Designing a nanobody against a RelE/ParE family toxin

How can a binder meet acidic side chains, oily side chains and exposed backbone all at one site? Charges need partners, nonpolar groups need shelter from water, and backbone hydrogen bonds need precise alignment. That is the problem posed by this type II toxin-antitoxin system RelE/ParE family toxin from Planctomycetia.

The target sequence, possibly one domain of the protein: MFEYEWLEPILDKLTRIYVSLDVPSRDRMAGAVEGFNARLASEPLDVGESRVGGYRVAFVSVLMITFHVNLTTRRVRVTDVIRFGR

The starting nanobody: QVQLVESGGGLVQAGGSLTLSCVASGRPVSKYTIGWFRQAPGKEREFVAAIQRLFGSTNYADSVKGRFTISRDDAKNTVYLQMNSLKPEETAVYYCAAVSRSRSRPRPEYFDYWGQGTQVTVSS

Co-folded model of the target and the binder:
Amino acid sequence: MFEYEWLEPILDKLTRIYVSLDVPSRDRMAGAVEGFNARLASEPLDVGESRVGGYRVAFVSVLMITFHVNLTTRRVRVTDVIRFGR
Amino acid sequence: QVQLVESGGGLVQAGGSLTLSCVASGRPVSKYTIGWFRQAPGKEREFVAAIQRLFGSTNYADSVKGRFTISRDDAKNTVYLQMNSLKPEETAVYYCAAVSRSRSRPRPEYFDYWGQGTQVTVSS
């Protein structure tokens, strides 16, 4: 129902985090992010916690992911990712 | 900027197979979501298959699922579309396209870079 988008700078950051991990951790993060994307496409308002201005924050594997939900256009944009866990 | 060149099109009988290639240059193909689109005469360009930049996940149009396979070879900087069990209605110009974002629904207007296309003709 919703369309999601990961912007190029955010994908670059995600790639840098991904390559810093050992192989089992890479696999776990990839699976977790794919599950997160599926949730963004279906029920993004059930994902993570609300912030000001339509932004939300979720913790996914070792990541903290910030995203914006536009209810009018039914679009979700991932706007930041940082490594949260060790 | 990335440049894309398709090859592998041609004439094939219905039920036959073809492999299309999309060779990228200028930048690594792994930095892009790569999509295959097709356009039959008098019709709009339509989505066929994509391989996402994010983890190499694949998407297919319902009409080609189970018959077409998209794959990527980073060492050759090339994306392939294996087309099996081809039907006459799949006659079209096939285009390779690239974008550096990841999106849930590949649409032609989301792609920034396009190849010149390769003709596929499926005879009955």

Residues are numbered sequentially along each chain, without an antibody scheme. All structures and outcomes here are computed by a prediction model, and real binding may differ.

The nanobody's CDR3 runs beside the target's Y4 and W6, with arginines facing the target's E3 and E5. Its CDR2 lies against helices carrying the target's L11, D12, Y18, A30 and V33. Each step mutates the template, the best design so far, and is compared with it.

1. What does R53D+L54K do in CDR2? Predicted affinity decreases sharply, and the model cannot place the binder reliably. In the template, R53 forms a salt bridge with target D12, while L54 rests against target W6 and L11. Acid facing acid, or a charge on a nonpolar patch, could each explain the loss.

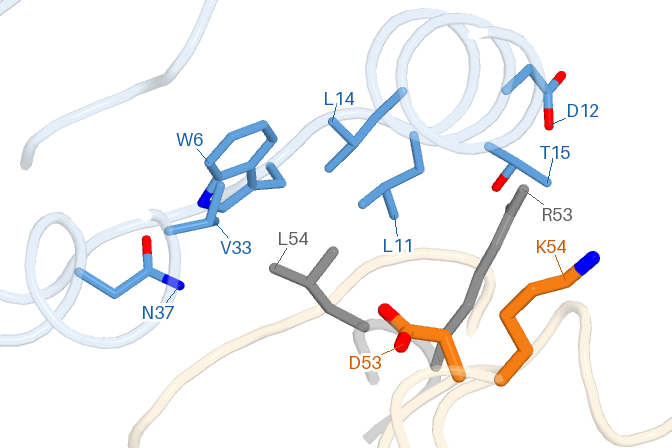
R53D+L54K laid onto the template's pose near target W6, L11 and D12, with old side chains gray, new ones orange and target residues blue. Throughout, dashed lines are the polar contacts of just the one model drawn; the text counts only contacts that most of the models share.

2. How does S104V+R105Y fare in CDR3? It is predicted to bind far worse, again with no trustworthy pose. S104 normally hydrogen-bonds to the backbone of target Y4, and R105 pairs with target E3. The mutations remove both a hydroxyl and a charge, so their effects cannot be separated.

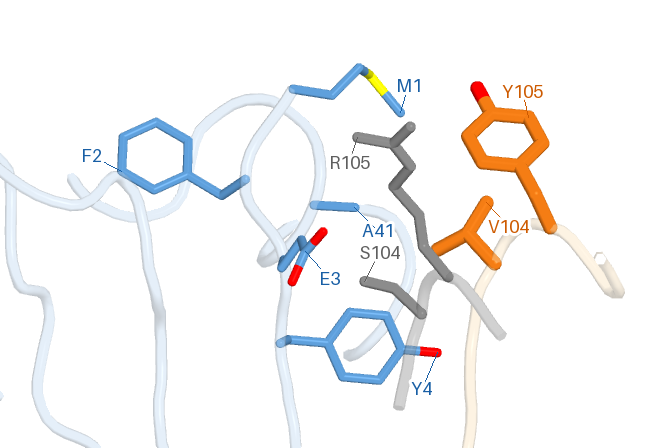
S104V+R105Y near target E3 and Y4.

3. What follows from F55Y+S100R? Predicted affinity decreases. R100 replaces a hydrogen bond to target E8 with a salt bridge. Y55 keeps target A30 and V33 but trades Y18 for L14, and binder L54 leaves target W6 and L11. The new charge pair may not repay the disturbed nonpolar packing.

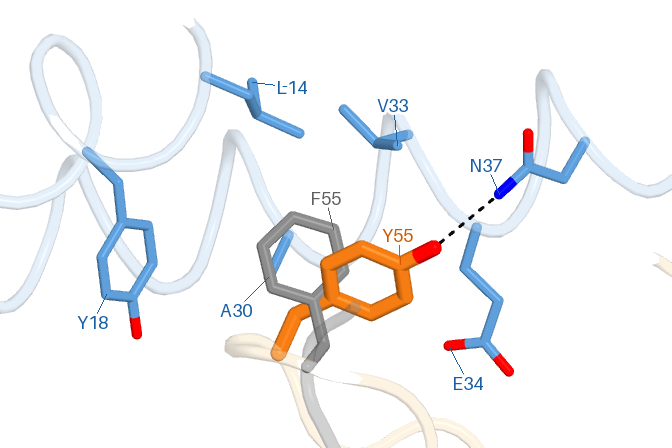
F55Y near target L14, Y18, A30 and V33.

4. And R53K+S102I? This pair is predicted to be harmful. I102 adds contact with the side chain of target W6, but binder L54 again leaves W6 and L11. K53 loses the salt bridge to target D12 despite keeping its charge, perhaps because lysine has less reach and fewer hydrogen-bond donors than arginine.

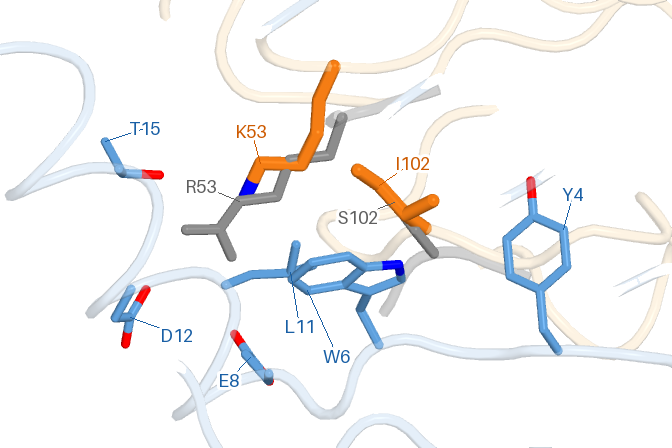
R53K+S102I near target W6, L11 and D12.

5. What about R105V alone? It is predicted to be harmless, with no gain, so the starting design remains the template. Valine still touches target E3 but cannot form the salt bridge. That bridge seems dispensable, possibly because binder R107 and Y110 also engage E3.

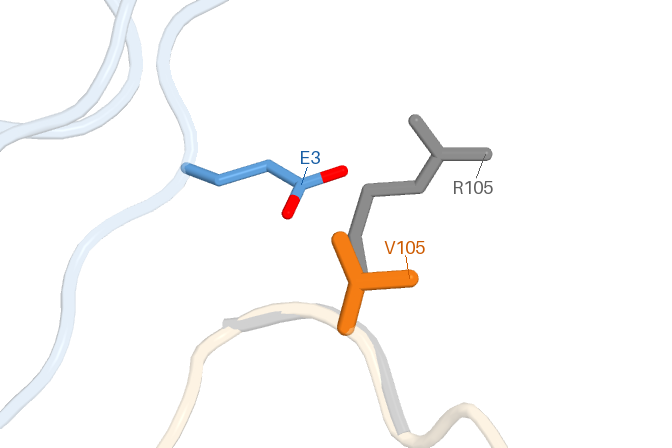
R105V beside target E3.

6. What does S100G+S102V bring? Predicted affinity increases, and this becomes the template. G100 gives up the hydrogen bond to target E8 and only grazes it. V102 keeps the backbone bond to target W6 and now nestles against both W6 and L11. Covering that nonpolar patch is a plausible benefit, though neither mutation is tested alone.

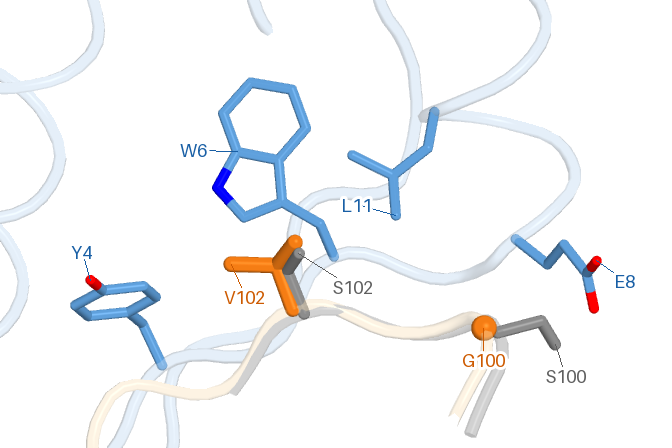
S100G+S102V near target W6, E8 and L11.

7. What happens at the same positions with G100R+V102I? The design is predicted to bind worse. R100 forms salt bridges with target E8 and D12, while I102 repeats valine's contacts. The contacts do not explain the decline, although the larger side chains may crowd the interface.

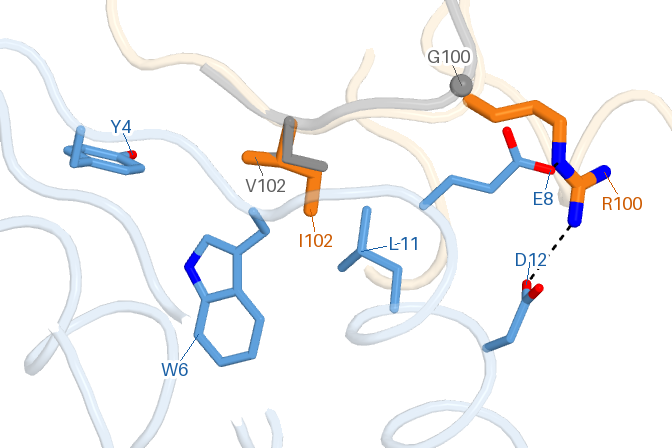
G100R+V102I near target W6, E8, L11 and D12.

8. How does R27E+R53Y compare? Predicted affinity decreases greatly. Position 27, in CDR1, has no stable target contact here before or after mutation. Y53 hydrogen-bonds to target T15 and the backbone of L11 but loses the D12 salt bridge. Both mutations also make the binder less positive, which may suit this acidic site poorly.

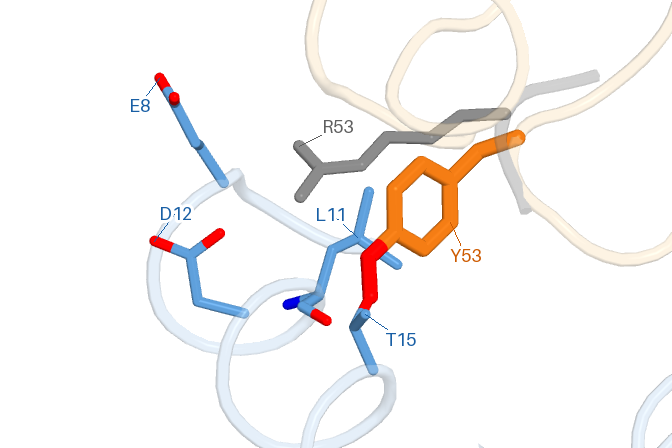
R53Y near target L11, D12 and T15.

9. What does Q52S do in CDR2? It is predicted to be helpful and joins the template. Neither side chain holds a steady contact with the target, and binder S57 loses its hydrogen bond to target E34. The contacts offer no explanation; a smaller residue may let the loop settle differently.

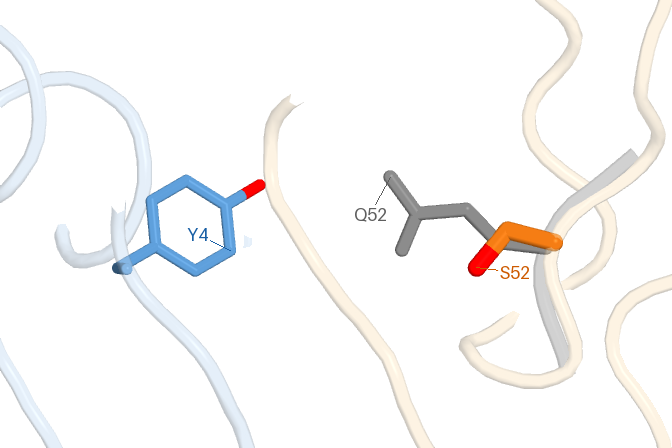
Q52S with target Y4 nearby.

10. What comes of V102I+S104N? Predicted affinity is essentially unchanged, so the template stays. I102 matches valine's contacts. N104 preserves the bonds to target Y4 and adds one to the backbone of target F2, while binder R53 and R105 lose salt bridges to target E8 and E3, respectively. Since isoleucine is tolerated here, suspicion in steps 4 and 7 shifts toward its partner mutations.

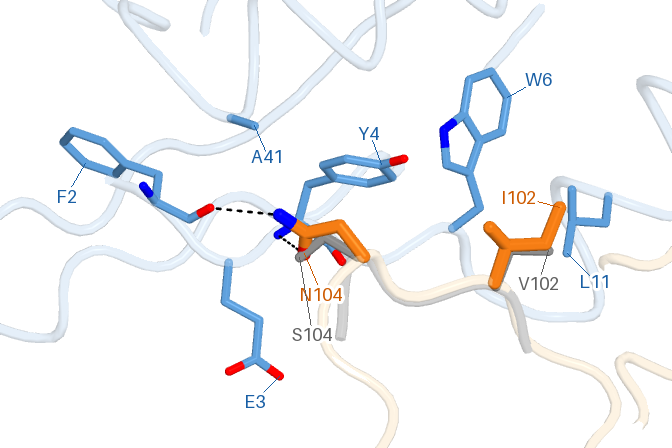
V102I+S104N near target F2, Y4, W6 and L11.

11. What is the effect of R53Y+Y110Q? The variant is predicted to bind much worse. Y53 stays against target L11 but forfeits arginine's salt bridges with E8 and D12. In CDR3, Q110 fails to keep tyrosine's hydrogen bond to target E3. Separate parts of the interface lose polar contacts, and both may matter.

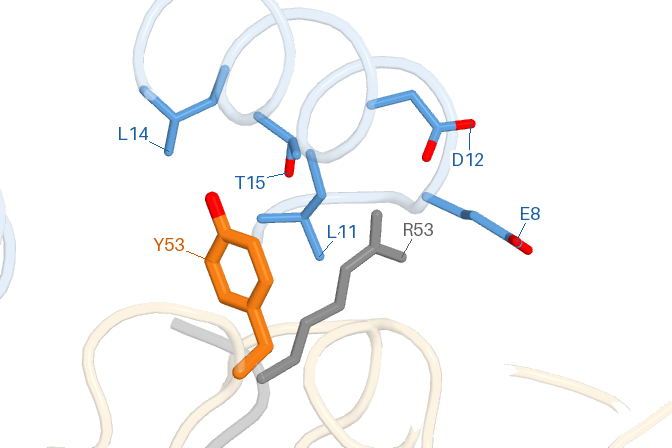
R53Y near target E8, L11 and D12.

12. Where does G100A+R101N lead? Predicted affinity increases, and both mutations enter the template. Alanine's methyl group meets target E8, which glycine only brushed. N101 surrenders the salt bridge to target E5, stays against L7 and hydrogen-bonds to the backbone of E8. A closer fit may outweigh the lost charge pairing.

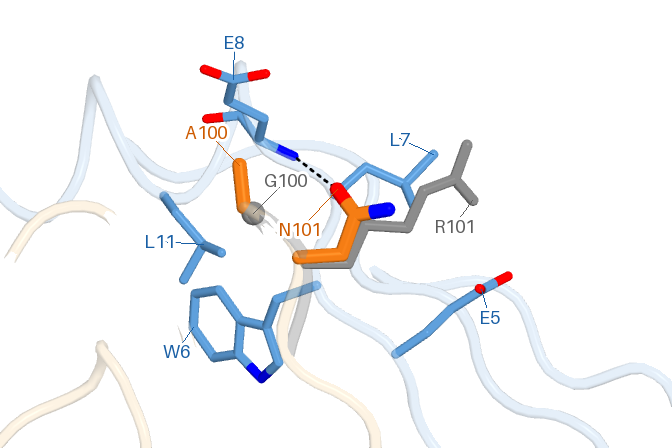
G100A+R101N near target E5, L7 and E8.

13. What does L54E do by itself? It is predicted to be harmful. L54 only skims target L11, L14, V33 and N37, whereas E54 lies against L11 and L14 and hydrogen-bonds to T15. Those contacts probably fail to cover the cost of drawing a charge out of water into nonpolar surroundings.

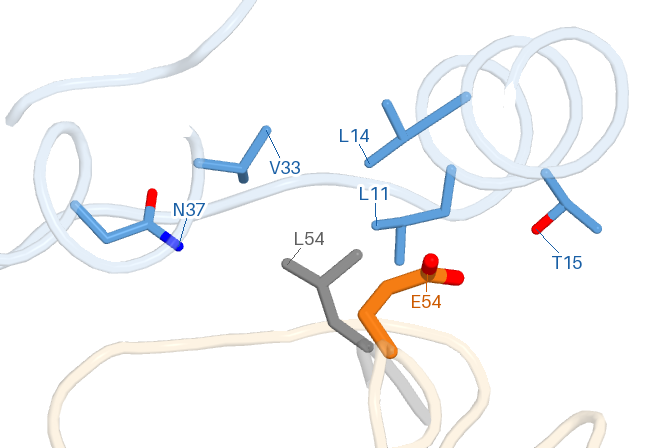
L54E near target L11, L14 and T15.

14. How about F55L+R103M? Predicted affinity decreases steeply, and the model finds no dependable placement. In the template, the F55 ring spans target Y18, A30 and V33, and R103 forms a salt bridge with target E5. Leucine offers less surface and methionine no charge; either could be responsible.

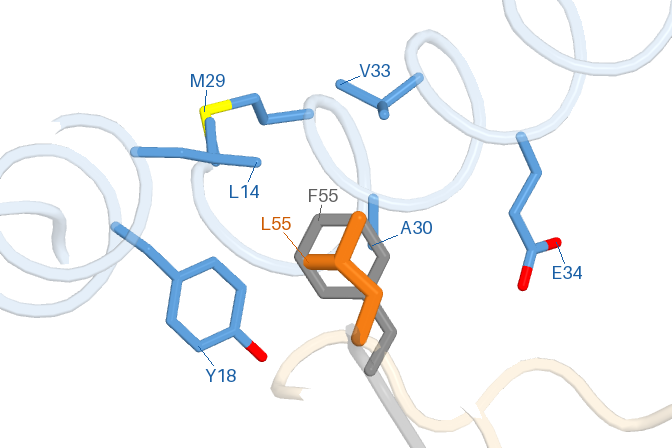
F55L near target Y18, A30 and V33.

15. What do we get from A100S+S104T? The pair is predicted to be very harmful. S100 hydrogen-bonds to target E8, and T104 keeps the bonds to target Y4 while also touching E3, so the contacts give no clear reason. Threonine, like valine in step 2, branches close to the backbone and might strain this stretch.

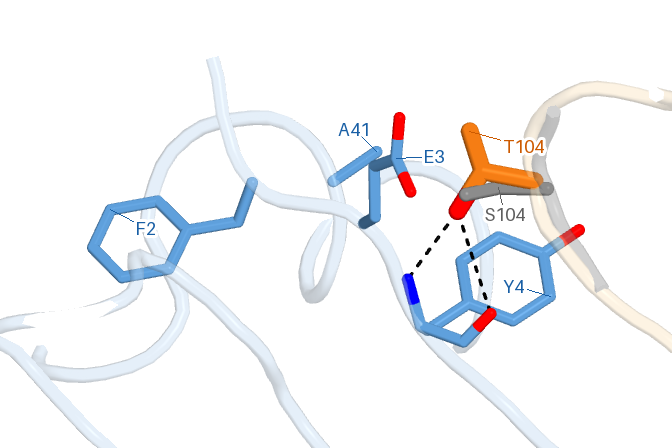
S104T near target F2, E3 and Y4.

16. What does Y110V change? The design is predicted to bind worse. The hydrogen bond to target E3 disappears, and binder R107 now lies near the like charge of target R75. Tyrosine's reach and hydroxyl seem to organize this corner, consistent with step 11.

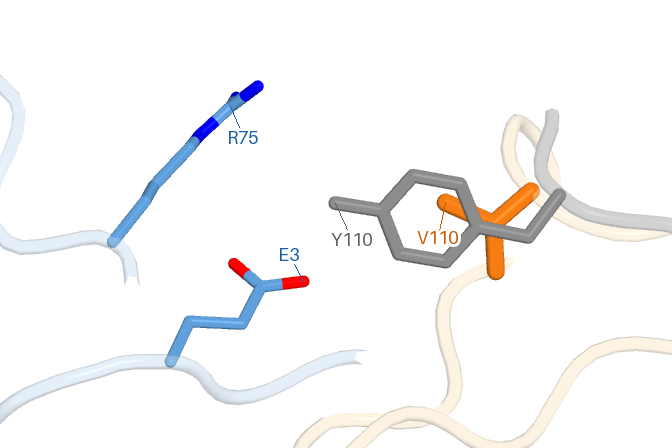
Y110V near target E3 and R75.

17. How does V99D+P106F turn out? It is predicted to bind better and becomes the template. Neither CDR3 position has a lasting target contact before or after, and binder R103 loses some packing against target E5. An indirect effect on loop shape is possible, but the contacts cannot establish it.

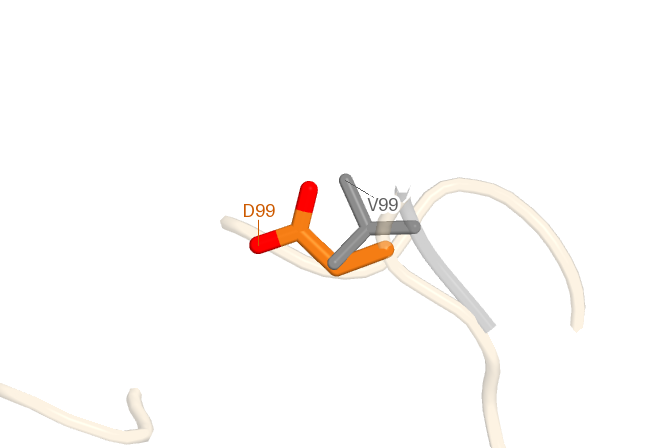
V99D, with no target residue close enough to be drawn.

18. And A100S on its own? It is predicted to be harmless but no better, so alanine stays. Both side chains sit against target E8. This points to S104T as the likelier cause of the decline in step 15, although the template has since changed.

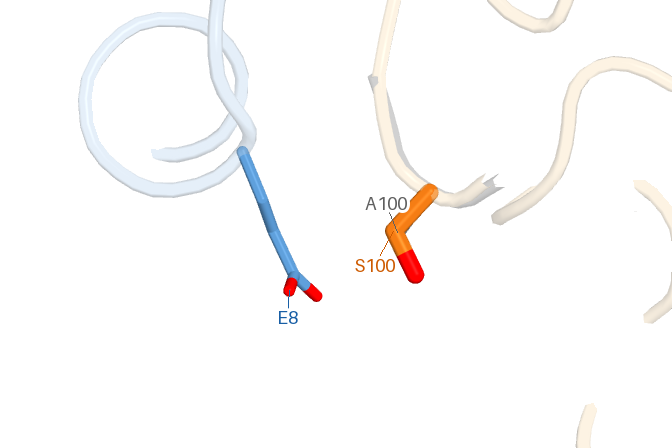
A100S beside target E8.

The best design comes from step 17 and carries Q52S+V99D+S100A+R101N+S102V+P106F. It is predicted to bind far better than the starting nanobody, with a confidently modelled interface.

Its sequence: QVQLVESGGGLVQAGGSLTLSCVASGRPVSKYTIGWFRQAPGKEREFVAAISRLFGSTNYADSVKGRFTISRDDAKNTVYLQMNSLKPEETAVYYCAADANVRSRFRPEYFDYWGQGTQVTVSS

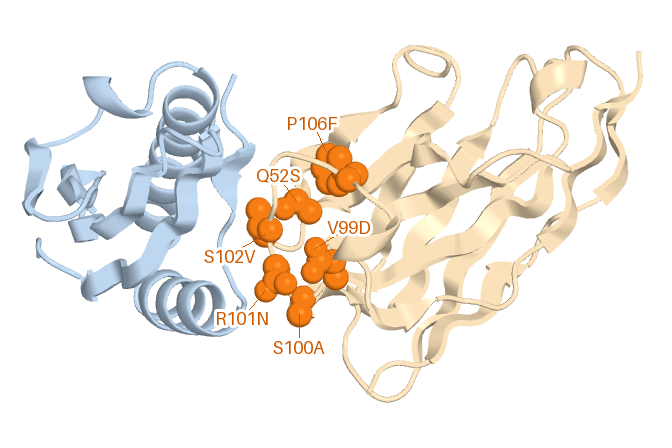
The final complex, with the target pale blue, the binder pale orange and side chains that differ from the start as orange spheres.

So what does this target want? Along CDR3, the predictions favor backbone pairing from binder positions 102 and 104 to target W6 and Y4. Position 102 suits valine against target L11, with isoleucine tolerated. Position 104 suits serine or asparagine, while designs with threonine or valine there fare badly. Beside target E8, they favor a small residue at 100 over arginine, accompanied by N101. Y110 appears to anchor target E3, and R103 and R107 supply charges for E5 and E3, whereas the charge at 105 seems optional.

In CDR2, the predictions favor keeping R53 against target L11 and D12, an uncharged L54, and the F55 ring over target Y18, A30 and V33, though positions 53 and 55 are never mutated alone. They also favor S52 and the D99 and F106 pair, which hold no steady target contact. Above all, they argue against putting charge on the nonpolar patch or assuming that an extra salt bridge improves the fit.